# Fitting a nanobody to a polar patch of helices

A surface covered in carboxylates and small polar side chains poses an awkward chemical problem. Those groups are comfortable in water, and a binder that covers them must replace the hydrogen bonds it takes away while making use of whatever nonpolar surface lies between them. This was the problem facing a 117-residue nanobody aimed at a DUF86 domain-containing protein from Bacteroidota.

None of these binders was made or assayed, so every structure and binding outcome here is a computed prediction.

The target, which may be one domain of the full protein: MFPSNIELLKHILEEVSFVLSSTKEKDKTTVINDPVLSRAIVRSLEIIGEASAKVDPEFKILYPHIEWRKITATRNHLIHVYFGIDYDIVWDIIISKLPDLENDIAEIISAN

The starting nanobody: EVQLVESGGGLVQPGGSLRLSCVGSGRTFNRYPVGWYRQAPGQEPEFLARITVIGFTSYADSVKGRFTISRDLAKSTVYLQMDYLKPEDTAVYYCNAEGTSRRPDAWGQGTQVTVSS

This is the structural model for those sequences.
Amino acid sequence: MFPSNIELLKHILEEVSFVLSSTKEKDKTTVINDPVLSRAIVRSLEIIGEASAKVDPEFKILYPHIEWRKITATRNHLIHVYFGIDYDIVWDIIISKLPDLENDIAEIISAN
Amino acid sequence: EVQLVESGGGLVQPGGSLRLSCVGSGRTFNRYPVGWYRQAPGQEPEFLARITVIGFTSYADSVKGRFTISRDLAKSTVYLQMDYLKPEDTAVYYCNAEGTSRRPDAWGQGTQVTVSS
Repeated sequence: MFPSNIELLKHILEEVSFVLSSTKEKDKTTVINDPVLSRAIVRSLEIIGEASAKVDPEFKILYPHIEWRKITATRNHLIHVYFGIDYDIVWDIIISKLPDLENDIAEIISAN
Repeated sequence: EVQLVESGGGLVQPGGSLRLSCVGSGRTFNRYPVGWYRQAPGQEPEFLARITVIGFTSYADSVKGRFTISRDLAKSTVYLQMDYLKPEDTAVYYCNAEGTSRRPDAWGQGTQVTVSS
């Protein structure tokens, strides 16, 4: 059994909410230097990208304000790097992208 | 537009408890992450607690273990349960519906909490 589009969105929302809650009121240095939290965040971003890639293209067309391609590409950046995660990119995603994504996914789920 | 009204503040003795309520108007309130903040005179606002739309919580270290944030989606209400109150907790308490890059945060008018013997 594989997830529906809404189930995939719920999984995305769970991971987004975890990252945002775990980093609330923390600075970049604190987050990146915490070996448990930084690994958990990177894993959550991978899950978000993987789930986004599985959402049907026809469904994505209904919500063009969501940057679906960029969300999926985030996973690719994280997967390509052996021993090296670009934490400047990770931090930028947390502060500049995830709040909008949280809102957008929550709106879609509530409307369906 | 989302509008917020805080209530439940008052005068309490040290060691006491209060429960604050943040009631949101409008159909979209339940889609907002909600935070509680406080501000004492002459100080910067202080973050206290946050709850997401799906119920994940986070707390400032200063209140962890004493304060509990929760929400009731059916009542469009977010609560802050405050236990073991100290004089240092005296402040105006605000709830906040978190904005995005496309819309600003929404704030309530605040409710006064005074912890004094």

Residues are numbered sequentially along each chain, without an antibody numbering scheme. The site had two main helical stretches, L13 to S21 and D100 to S110, with the target's K24 and E25 in an adjoining loop. The nanobody's CDR2 lay mostly against the first stretch, CDR1 and CDR3 met the second, and framework residues reached the loop.

A script chose each swap and applied it to the best design so far, called the parent.

## 1. V53Y

The binder's V53, in CDR2, rested against the target's A106. The V53Y variant was predicted to bind more strongly than the starting nanobody, and it became the parent.

Tyrosine kept the contact with A106, while the binder's R103 lost its salt bridge to the target's E107. The contacts alone did not explain the gain, though a broad ring may cover the surface around a small alanine better than valine does.

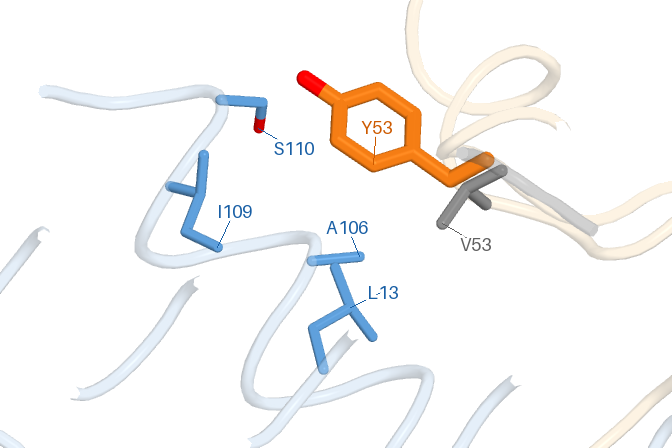
V53Y beside the target's L13, A106, I109 and S110, with the old side chain gray, the new one orange and target residues blue. The close-ups each come from a single predicted structure, whose polar contacts are dashed; the text goes by what most predictions agree on, which may be fewer bonds.

## 2. T52K

Next door in CDR2, T52 sat against the target's S17. The binder was changed by T52K, and what followed for predicted binding was severe impairment.

The variant had no reliable modelled pose. Lysine might seem a natural partner for the target's nearby E102, but it was probably too long for a space that had held threonine.

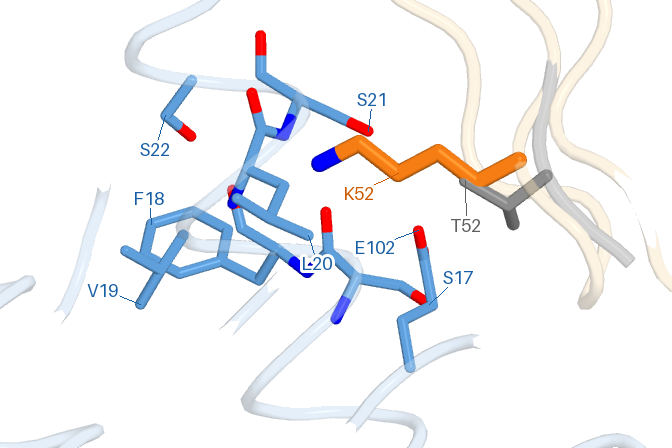
T52K laid onto the parent's pose, near the target's S17, L20, S21 and E102.

## 3. Y53D

Y53D replaced the ring lying on the target's A106 with aspartate. If tested, this design would be expected to come out far behind the parent.

Its position on the target was uncertain. Valine and tyrosine both offer nonpolar surface to alanine's methyl group, whereas aspartate likely brought a charge that was costly to bury there.

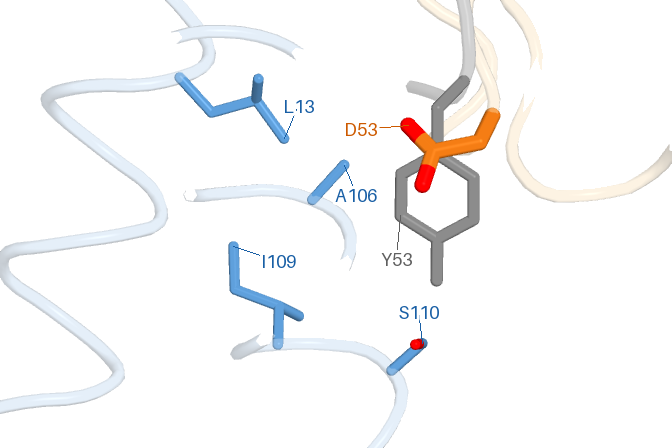
Y53D with the target's L13, A106, I109 and S110.

## 4. R102L

In CDR3, the binder's R102 formed salt bridges with the target's D100 and D104. Computed assessment of R102L placed it far below the parent.

No dependable complex emerged. Leucine keeps some of arginine's hydrocarbon bulk but cannot pair with a carboxylate, which probably left the aspartates without a partner.

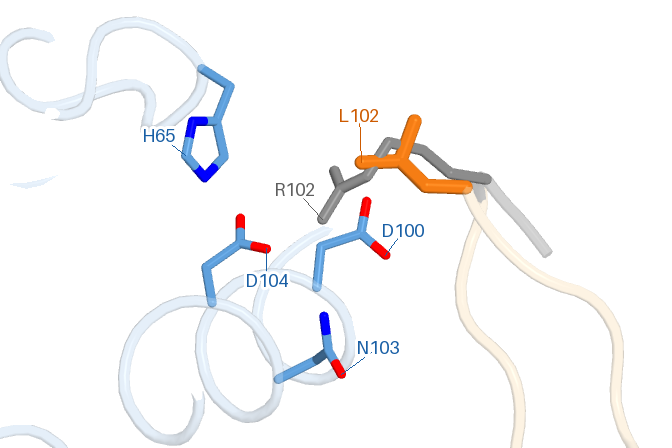
R102L laid onto the parent's pose, with the target's H65, D100, N103 and D104.

## 5. R102T

R102T put a small hydroxyl-bearing residue in place of the arginine that bridged the target's D100 and D104. It yielded a binder predicted to grip much less firmly than the parent.

This variant could not be placed with confidence either. Threonine can donate a hydrogen bond, but it apparently lacked the reach or the charge to stand in for arginine.

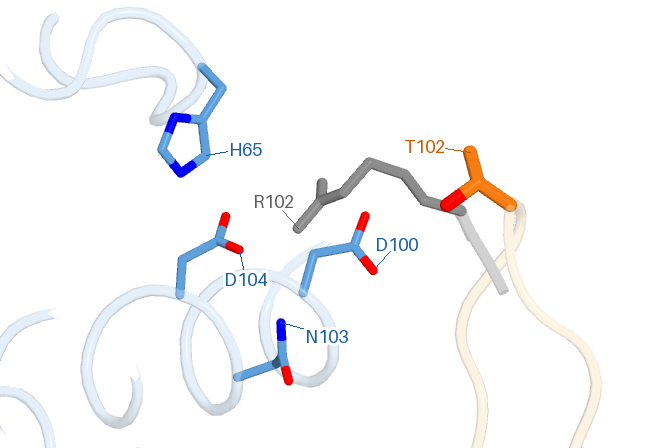
R102T overlaid on the parent's pose, near the target's D100, N103 and D104.

## 6. S101G

The binder's S101, also in CDR3, hydrogen-bonded to the target's D100 through both its backbone and its side chain. Following S101G, the complex was predicted to be less stable than the parent's.

The pose became uncertain. Glycine removes the hydroxyl and loosens the backbone, and either change could have weakened the hold on D100.

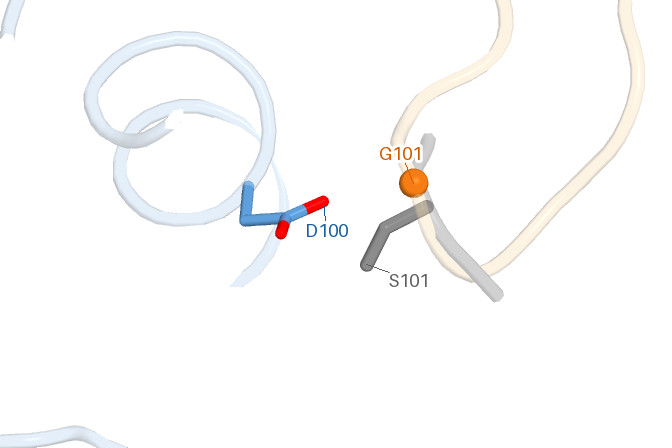
S101G and the target's D100.

## 7. T100V

T100, in the binder's CDR3, leaned on the target's N103. The T100V variant was predicted to show much weaker binding than the parent.

No trustworthy pose was found. Valine has nearly the shape of threonine, with a methyl in place of the hydroxyl, so the packing contact did not explain so large a loss. The hydroxyl may have suited these polar surroundings or helped to shape the loop.

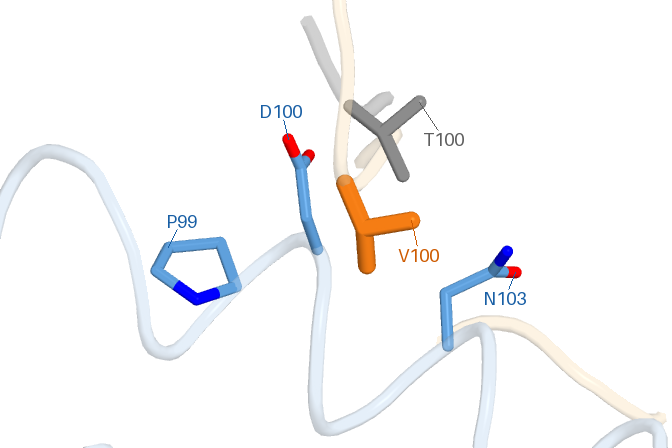
T100V laid onto the parent's pose, with the target's P99, D100 and N103.

## 8. T52E

T52E exchanged the CDR2 threonine against the target's S17 for glutamate. The computed result was a large drop in binding relative to the parent.

The model did not settle on a convincing arrangement. Glutamate may have been repelled by the target's E102, but since lysine had also fared badly, a long, charged side chain of either sign seemed a poor fit.

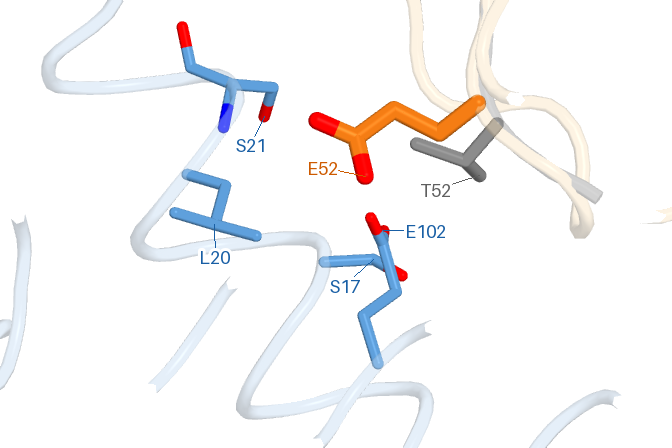
T52E among the target's S17, L20, S21 and E102.

## 9. R102S

R102S substituted serine for the binder's arginine paired with the target's D100 and D104. In an experiment, it would be expected to trail the parent by a wide margin.

Once again the pose was unreliable. Leucine, threonine and serine differ in size and polarity, yet all fared much worse, which pointed to arginine's far-reaching positive charge as the missing ingredient.

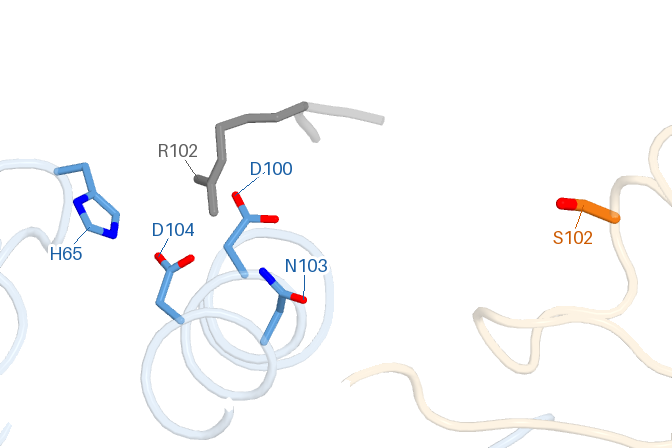
R102S overlaid on the parent's pose, with the target's H65, D100, N103 and D104.

## 10. S58N

In the parent, S58 of CDR2 touched the target's S21 and hydrogen-bonded to its backbone. Modelling of S58N placed its binding below the parent's.

Asparagine still touched S21, but the hydrogen bond was gone. The larger amide probably fitted this close approach to the helix less well than a compact hydroxyl.

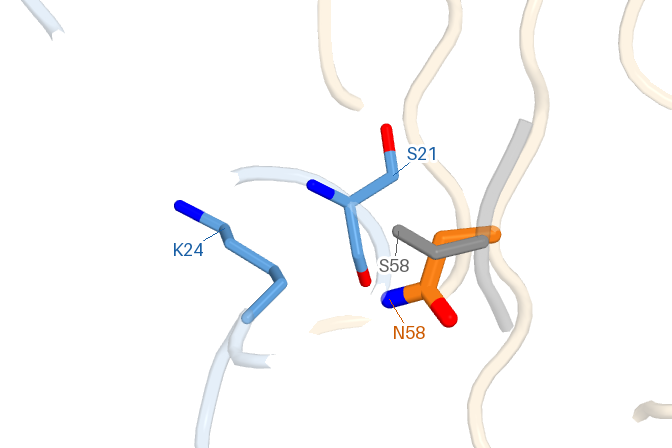
S58N beside the target's S21 and K24.

## 11. I54F

The binder's I54, in CDR2, nestled against the target's L13 and E14. I54F gave a binder expected to hold the target far less firmly than the parent did.

It had no credible pose. Both residues are hydrophobic, so shape was the likelier problem: a rigid ring may not fit where branched isoleucine does.

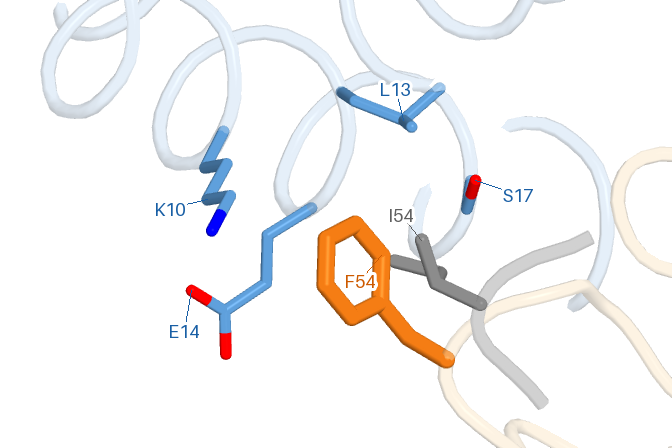
I54F with the target's K10, L13, E14 and S17.

## 12. T52N

T52N replaced the binder's threonine resting on the target's S17 with asparagine. Following this swap, the modelled complex was much more stable, and the design became the new parent.

N52 hydrogen-bonded to both S17 and E102 of the target, although the binder's R50 lost a hydrogen bond to S21. A short, neutral amide can donate and accept hydrogen bonds, and here it seemed to have the right length to link the two helical stretches.

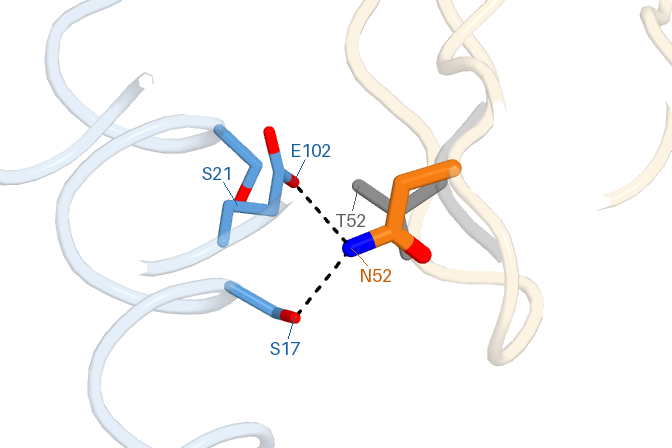
T52N with the target's S17, S21 and E102.

## 13. N52V

N52V put valine in place of the binder's amide bonded to the target's S17 and E102. The variant was predicted to bind much more weakly than the parent.

Valine only grazed those residues, and the interface shifted. The binder's Y37 gained contact with the target's E25, R50 touched S21, and S58 hydrogen-bonded to it. Meanwhile R31 came off the target's S110, Y53 off A106 and I54 off E14. Together with the earlier swaps, this suggested that position 52 needed polarity as well as modest size.

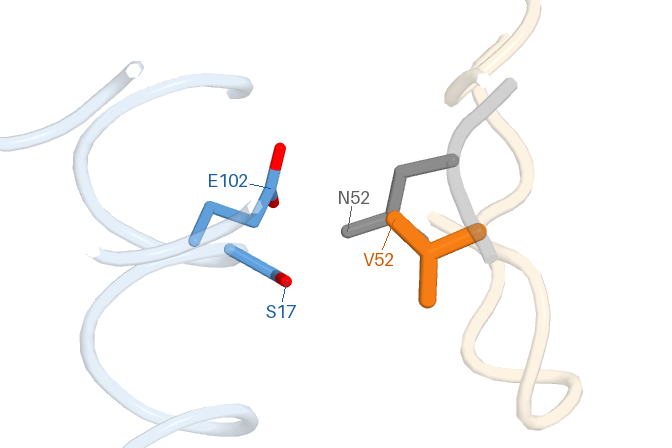
N52V and the target's S17 and E102.

## 14. S58N

In the parent carrying N52, the binder's S58 lay against the target's K24. S58N was applied to this background, and predicted binding fell sharply.

N58 touched both S21 and K24, so the contacts did not account for the loss. Asparagine had now done worse in both backgrounds, consistent with a position that has little room for more than serine.

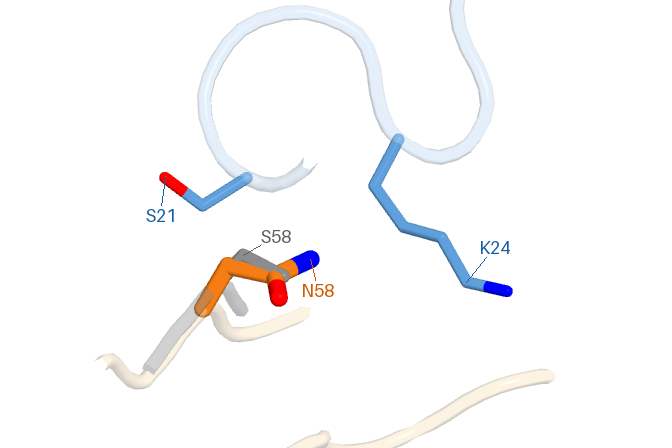
S58N in the N52 background, beside the target's S21 and K24.

## 15. R31Y

R31, in the binder's CDR1, lay across the target's E107 and S110. If tested, R31Y would be expected to come out ahead of the parent, and it was carried forward.

Y31 kept those contacts, reached A106 as well, and hydrogen-bonded to E107. Arginine had made no salt bridge with that glutamate, so little may have been lost with its charge. Tyrosine probably helped by combining a flat packing surface with a hydrogen-bond donor.

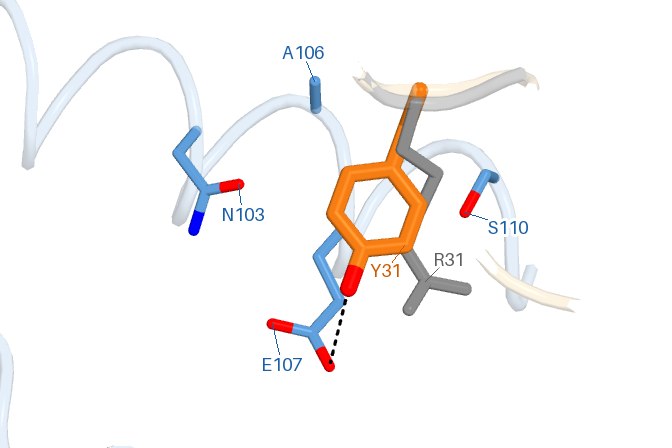
R31Y with the target's N103, A106, E107 and S110.

## 16. I54F

With Y31 in place, the binder's I54 contacted the target's L13, E14 and S17. The prediction for I54F put it far below this parent.

As before, its placement was uncertain. Changes elsewhere had apparently not made this stretch of helix any more welcoming to a phenyl ring at position 54.

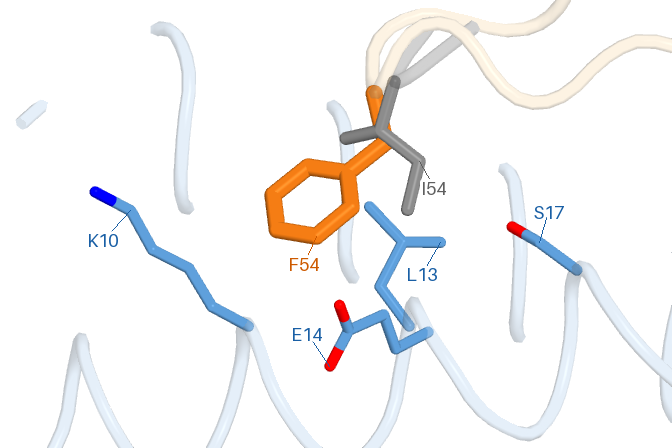
I54F in the Y31 background, with the target's K10, L13, E14 and S17.

## 17. F56G

The binder's F56, in CDR2, covered the target's S17 and F18. F56G yielded a binder with a much looser predicted grip than the parent.

No reliable pose remained. Removing the ring likely stripped away nonpolar contact with F18, and glycine may also have made the loop floppier.

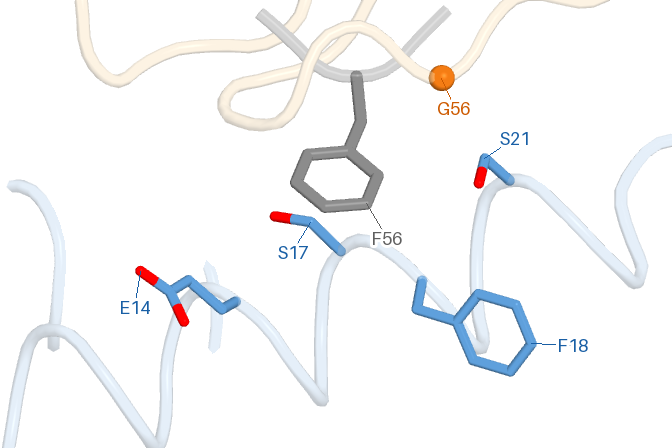
F56G with the target's E14, S17, F18 and S21.

## What this target wants from a binder

The best design was number 15, which combined R31Y/T52N/V53Y. It had a confidently modelled interface and was predicted to bind far better than the starting nanobody.

Its sequence: EVQLVESGGGLVQPGGSLRLSCVGSGRTFNYYPVGWYRQAPGQEPEFLARINYIGFTSYADSVKGRFTISRDLAKSTVYLQMDYLKPEDTAVYYCNAEGTSRRPDAWGQGTQVTVSS

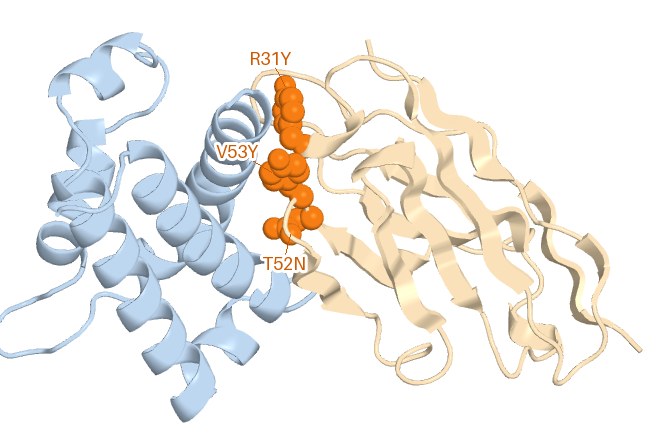
The final complex, with the target pale blue, the binder pale orange and the side chains that differ from the start shown as orange spheres.

The predictions favored a short, neutral amide at binder position 52, linking the target's S17 and E102. They favored tyrosines at 31 and 53, which in the final model covered the target's A106, E107, I109 and S110 between them. Against the first helical stretch, they preferred branched I54 on L13, E14 and S17, aromatic F56 on S17 and F18, and little S58 near S21 and K24.

In CDR3, the predictions favored keeping R102 for the target's D100 and D104, S101 for D100, and T100 beside N103. The binder's F47, R50 and E98 also met the target's K24, and R103 bonded to N103, but these positions were never varied.

The changes to avoid, by these predictions, were long charged residues or valine at 52, aspartate at 53, phenylalanine at 54, asparagine at 58, valine at 100, glycine at 56 or 101, and loss of the positive charge at 102.